The target is glycerol-3-phosphate cytidylyltransferase.

Target sequence: MKKVITYGTFDLLHKGHVRLLKRAKALGDHLTVCLSSDEFNAEKGKKAYTSYEDRKYILEAIKYVDEVIPETNWDQKIHDVQDRDIDVFVMGDDWKGKFDFLKDYCEVVYLPRTEGISTTKIKEDLGLTDTEDWKA

Starting binder sequence: QSNLDALNDYFREVFPKGYTYDPEKVLEAVAELKKRDFSPETMKQFDEIEAAVRNGATFSELVSMFQRIILQ

Every structure and outcome here is a computed prediction, and none comes from a binding measurement.

What happens with Phe11→Trp, in the binder's first helix, where phenylalanine rests against the target's Ile78 and Phe101?

Prediction: The mutant ranks far lower than the starting design, which remains the current lead. No reliable binding position emerges. The larger indole ring probably does not fit this hydrophobic patch.

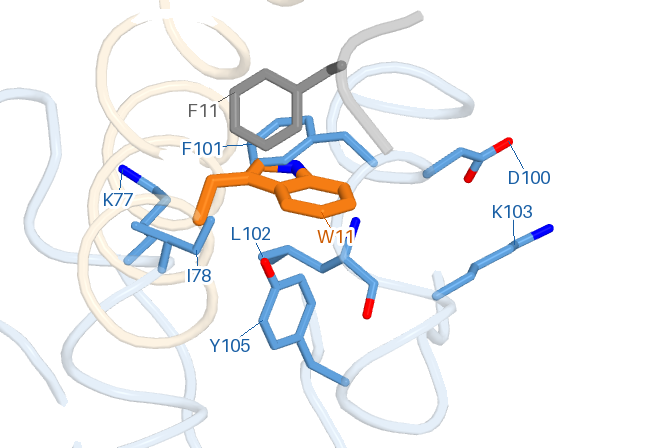
Phe11→Trp is overlaid on the lead's pose near target Ile78 and Phe101, with the old side chain gray, the new one orange and target residues blue. Only one of the repeated predictions is pictured each time, with dashes for its possible hydrogen bonds; the text follows the consensus of the predictions, so the two can differ.

What about Arg12→Trp with Ser60→Ala? The binder's Arg12 touches target Phe101 and forms a salt bridge with Asp104, while its Ser60, in the fourth helix, hydrogen-bonds to target Asp75 and His79.

Prediction: This pair ranks far lower, and the binder's placement becomes uncertain. Both mutations remove polar groups used at the interface, so either could be responsible.

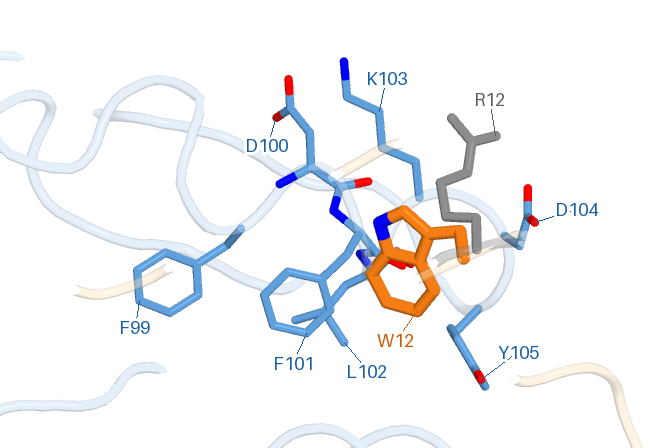
Arg12→Trp is overlaid on the lead's pose beside target Phe101 and Asp104.

How does Arg68→Gln fare, given that this fourth-helix arginine forms a salt bridge with target Glu43 and lies against Trp74?

Prediction: It ranks about level with the current lead and is not kept. Glutamine still touches Trp74, but the salt bridge goes, as does binder Phe59's contact with target Ile78. The positive charge appears dispensable.

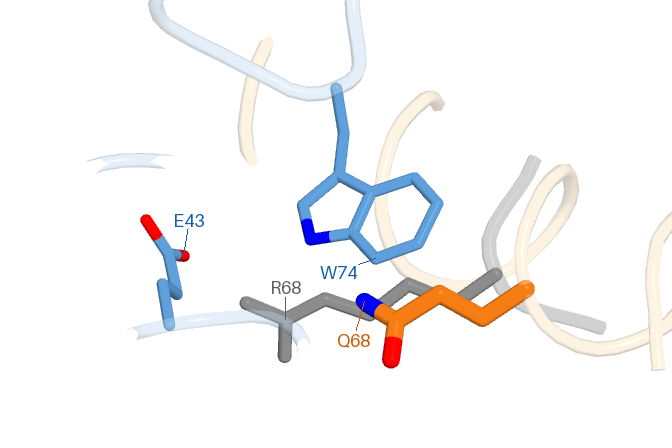
Arg68→Gln is shown with target Glu43 and Trp74.

What does Tyr19→Ser do? This binder loop tyrosine leans on target His79 and Gln82 and hydrogen-bonds to Asp83.

Prediction: The result ranks far lower. Serine makes no lasting contact with the target, and binder Phe59 parts from target Ile78. A hydroxyl alone seems insufficient without the ring's reach and packing surface.

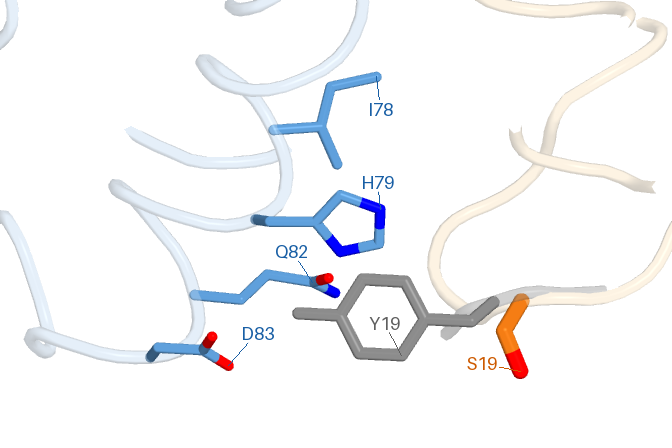
Tyr19→Ser appears beside target His79, Gln82 and Asp83.

What follows from Leu71→Pro, at the end of the binder's fourth helix, where leucine sits among target Trp74, Trp95, Lys98 and Phe99?

Prediction: Proline ranks far lower, with no dependable model of the complex. Lacking a backbone amide hydrogen, it may distort the helix end, and it offers less reach into this aromatic cluster.

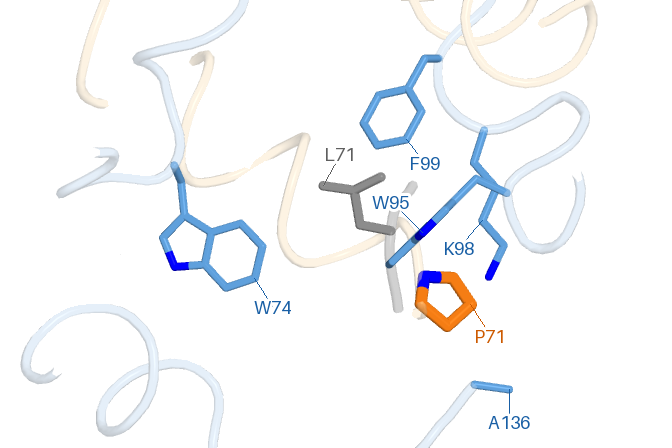
Leu71→Pro is overlaid on the lead's pose among target Trp74, Trp95, Lys98 and Phe99.

And Leu4→Glu, early in the first helix, where the binder's leucine covers target Gly97 and Lys98?

Prediction: This mutant ranks far lower and cannot be placed with confidence. Although glutamate could in principle pair with lysine, nonpolar packing against the backbone and lysine's carbon chain probably matters more.

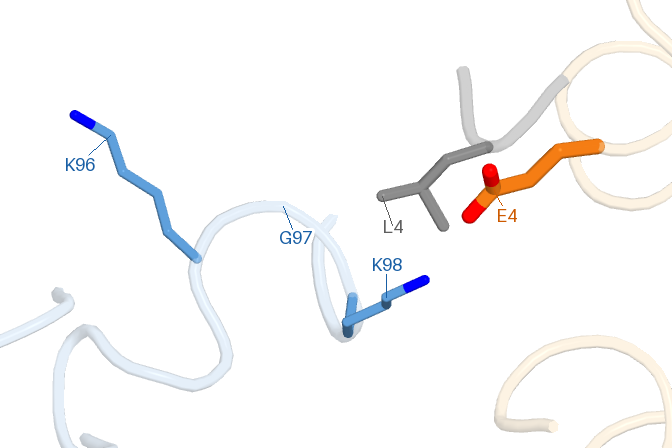
Leu4→Glu is shown near target Lys96, Gly97 and Lys98.

How do Lys44→Ala and Gln67→Met fare together? Binder Lys44, in the third helix, has no regular target contact, while Gln67, in the fourth, hydrogen-bonds to target Trp74's backbone and touches Phe101.

Prediction: The pair ranks higher and becomes the current lead. Met67 keeps the Phe101 contact without the hydrogen bond, Ala44 stays off the interface, and binder Leu71 loses touch with target Lys98. A nonpolar side chain beside Phe101 is the likelier explanation, though neither mutation is tested alone.

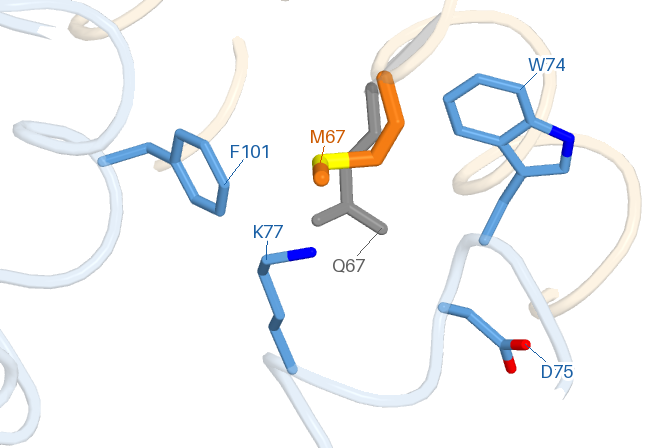
Gln67→Met appears with target Trp74 and Phe101.

What if Phe11→Arg is combined with Lys17→Arg? The binder's Phe11 meets target Ile78 and Phe101, and its loop residue Lys17 lies against target Tyr105.

Prediction: The combination ranks far lower than the new lead, leaving the binding arrangement unresolved. A charge in the hydrophobic patch looks more disruptive than the conservative loop mutation, but their effects cannot be separated.

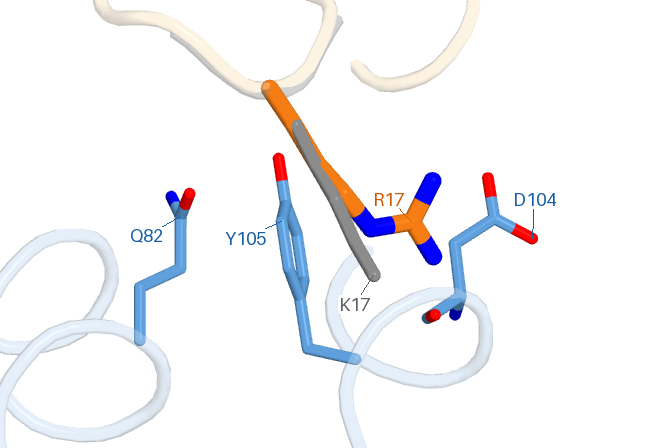
Lys17→Arg is overlaid on the lead's pose near target Gln82, Asp104 and Tyr105.

What does Lys17→Trp alone do at that contact with target Tyr105?

Prediction: It ranks far lower. Tryptophan touches both Tyr105 and Gln82 on the target, while binder Ser64 loses its contact with target Trp74. These changes do not readily explain so large a drop, though the bulky ring may shift how the binder sits.

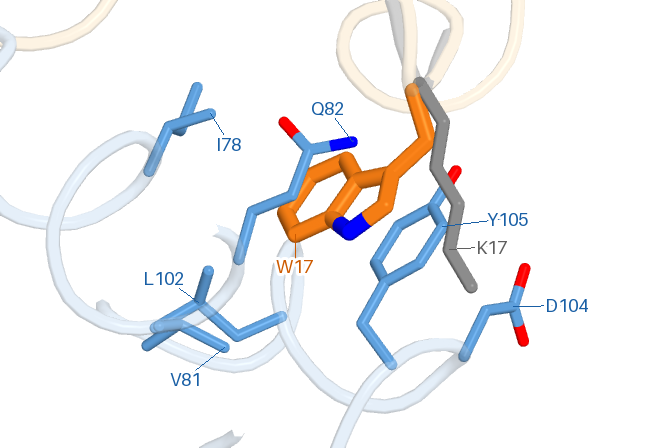
Lys17→Trp is shown beside target Gln82 and Tyr105.

What comes of Gly18→Thr, Val63→Asn and Arg68→Leu together? The binder's loop glycine grazes target Gln82, its valine touches target Asp75, and its arginine engages target Glu43 and Trp74.

Prediction: The mutant ranks far lower, and no convincing complex forms in the model. Threonine may restrict the loop's shape, or asparagine may spoil the valine's packing. The earlier Arg68→Gln result suggests that losing the salt bridge is not enough to explain it.

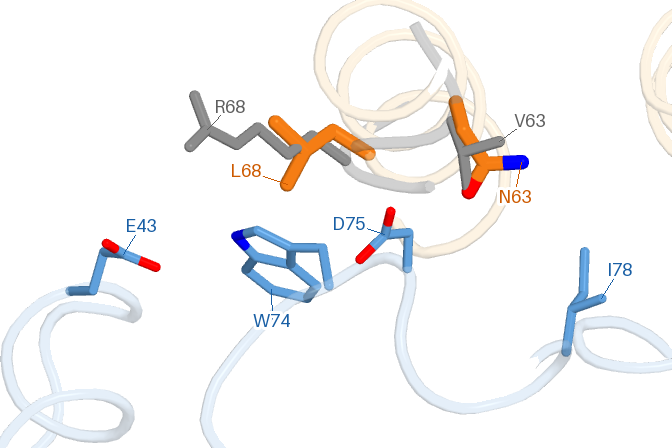
Arg68→Leu and Val63→Asn appear with target Glu43, Trp74, Diagram neighbors Asp75 and Ile78.

How about Phe15→Val, at a binder loop residue whose backbone hydrogen-bonds to target Tyr105?

Prediction: Valine ranks lower. The hydrogen bond gives way to a glancing contact with Tyr105. Since that bond comes from the backbone, the phenyl ring may help indirectly by holding the loop in shape.

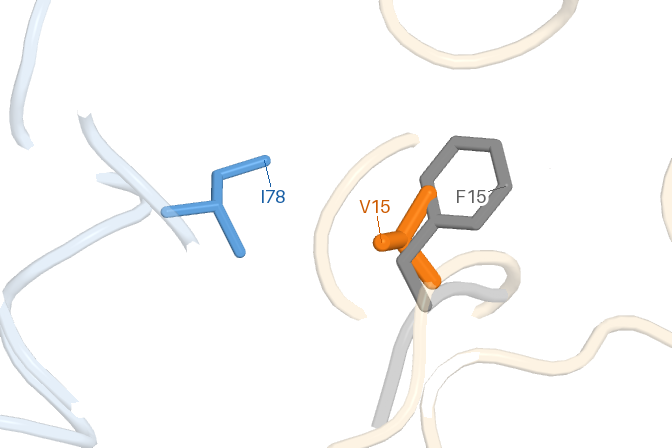
Phe15→Val is shown near target Ile78.

What is the effect of Phe11→His, Lys17→Arg and Gly18→Ser? The binder's phenylalanine sits on target Ile78 and Phe101, its lysine meets target Tyr105, and its glycine brushes target Gln82.

Prediction: Together they rank far lower, without a trustworthy binding position. Histidine may be too polar for the hydrophobic patch despite having a ring, although the loop mutations could also contribute.

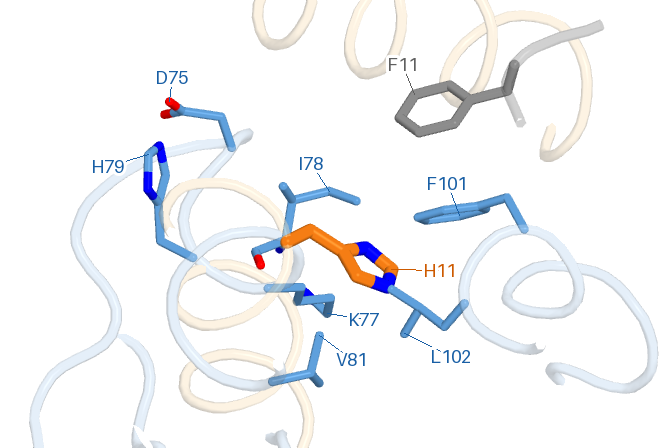
Phe11→His is overlaid on the lead's pose beside target Ile78 and Phe101.

Where do Phe15→Val, Tyr19→His and Gln72→Asn leave the design? Binder Phe15 and Gln72 make backbone hydrogen bonds to target Tyr105 and Lys98, respectively. In the current lead, Tyr19 touches target Ile78, His79 and Gln82 and hydrogen-bonds to Asp83.

Prediction: The design ranks far lower. Both backbone bonds fade to faint contacts, and His19 engages only target His79, through packing and a hydrogen bond. Binder Val63 gains contact with target Ile78, and binder Met67 with target Trp74, but these apparently cannot offset the losses.

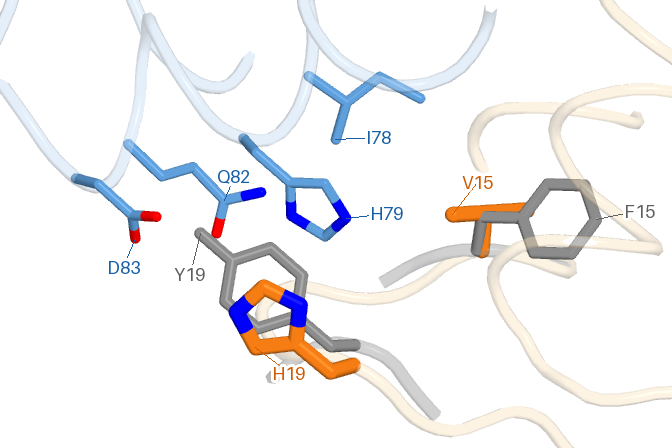
Tyr19→His and Phe15→Val appear with target Ile78, His79, Gln82 and Asp83.

What about Tyr19→Ile with Ser64→Val? The binder's tyrosine spans target Ile78, His79, Gln82 and Asp83, and its fourth-helix serine touches target Trp74.

Prediction: This pair ranks far lower, and its position on the target is uncertain. Isoleucine cannot supply tyrosine's hydrogen bond, a plausible cause, though valine might also crowd Trp74.

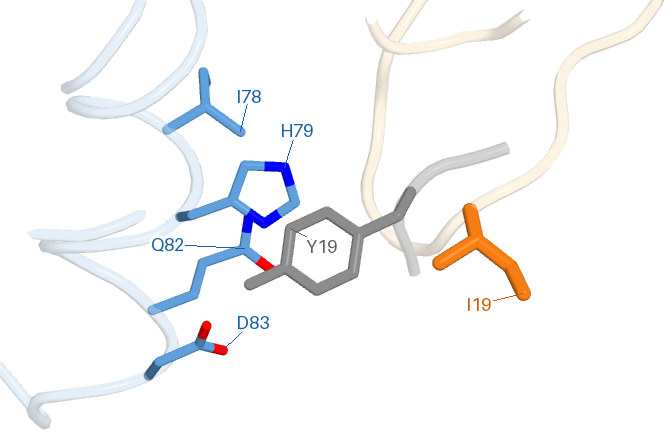
Tyr19→Ile is overlaid on the lead's pose near target His79, Gln82 and Asp83.

How does the binder respond to Phe11→Glu, Tyr19→Phe and Leu71→Pro? Its phenylalanine contacts target Ile78 and Phe101, its tyrosine hydrogen-bonds to target Asp83, and its leucine nestles against target Trp74, Trp95 and Phe99.

Prediction: It ranks far lower, with no reliable fit to the target. The proline was already costly alone, and glutamate probably suits the hydrophobic patch poorly, so this says little about tyrosine's hydroxyl.

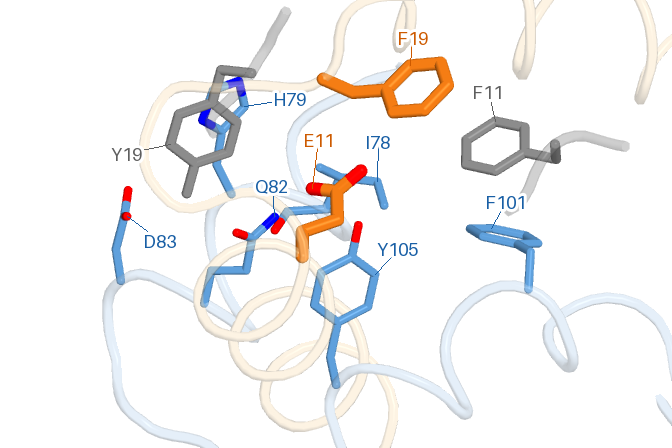
Tyr19→Phe and Phe11→Glu are overlaid on the lead's pose near target Ile78, Asp83 and Phe101.

What results from Tyr10→Lys, Ser60→Asp and Leu71→Met? Binder Tyr10, in the first helix, has no persistent target contact. The lead's Ser60 hydrogen-bonds to target Asp75, and its Leu71 touches target Trp74, Trp95 and Phe99.

Prediction: The mutant ranks higher and takes over as the current lead. Lys10 stays off the interface, and Met71 keeps leucine's aromatic partners. Asp60 hydrogen-bonds to target His79, despite lying against the like-charged Asp75. Binder Ser64 trades its Trp74 contact for a hydrogen bond to Asp75, while binder Met67 now reaches Trp74. The rearranged hydrogen bonds or methionine's flexibility may help, but no single mutation can be credited.

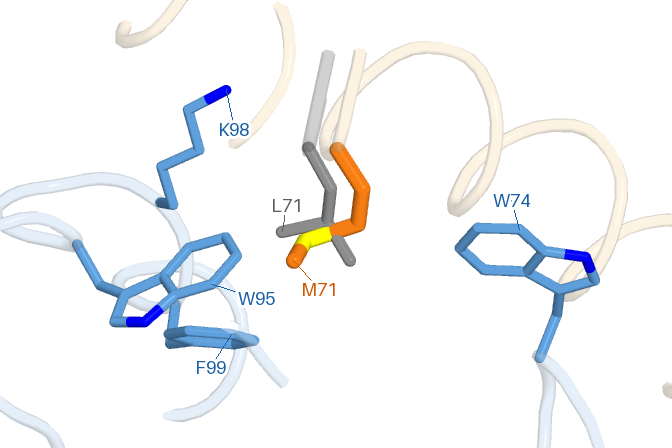
Leu71→Met is shown among target Trp74, Trp95, Lys98 and Phe99.

What does Met67→Ile change, where the binder's methionine lies against target Trp74 and Phe101?

Prediction: Isoleucine ranks higher, making this mutant the current lead. It keeps both aromatic partners, and binder Ser64 adds a hydrogen bond to target Asp75's backbone. The stiffer, branched side chain may seat the helix more snugly.

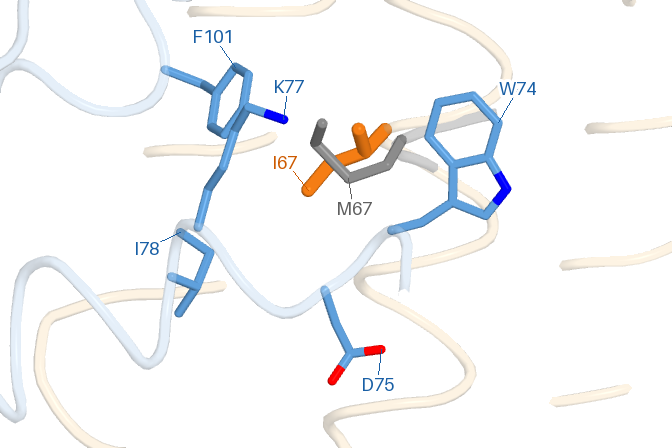
Met67→Ile appears with target Trp74, Asp75 and Phe101.

And Arg68→Glu, which reverses the charge of the binder residue that pairs with target Glu43 and rests on Trp74?

Prediction: The reversal ranks lower and is not kept. Glutamate still touches Trp74 but forms no salt bridge. Because neutral glutamine was tolerated in the starting design, repulsion from Glu43 is a likelier cause than the missing bridge alone.

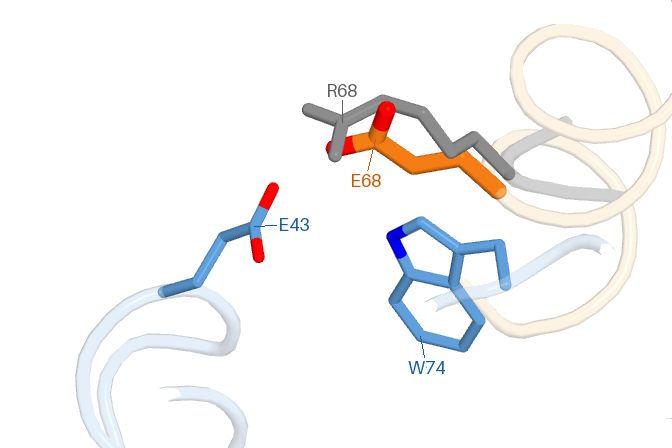
Arg68→Glu is shown with target Glu43 and Trp74.

Which design ranks highest overall?

Prediction: The binder carrying Tyr10→Lys, Lys44→Ala, Ser60→Asp, Gln67→Ile (by way of methionine) and Leu71→Met comes first, ranking far higher than the start, with a confidently modelled interface.

Final binder sequence: QSNLDALNDKFREVFPKGYTYDPEKVLEAVAELKKRDFSPETMAQFDEIEAAVRNGATFDELVSMFIRIIMQ

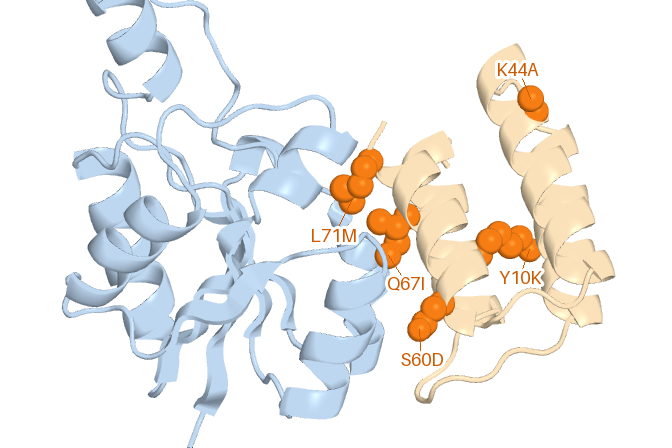
The final complex shows the target in pale blue and the binder in pale orange, with side chains that differ from the start as orange spheres.

What does this target want from a binder?

The predictions favor well-fitted nonpolar side chains against the target's Trp74, Ile78, Phe99 and Phe101. On the binder, that means phenylalanine at 11, isoleucine over methionine at 67, and methionine or leucine at 71, along with Leu4 over target Gly97 and Lys98. In the binder's loop they favor keeping Phe15, Lys17 and Tyr19, whose ring and hydroxyl reach target His79, Gln82 and Asp83. The top design also places hydrogen-bonding residues at 60 and 64, facing target His79 and Asp75, and keeps Arg12 opposite target Asp104, though none of these is tested alone. Binder position 68 accepts arginine or glutamine.

The predictions argue against tryptophan at binder positions 11 or 17, glutamate at 4 or 68, valine at 15, serine at 19 and proline at 71. Polar or charged residues at 11 also look unfavorable, although that evidence comes only from combined mutations.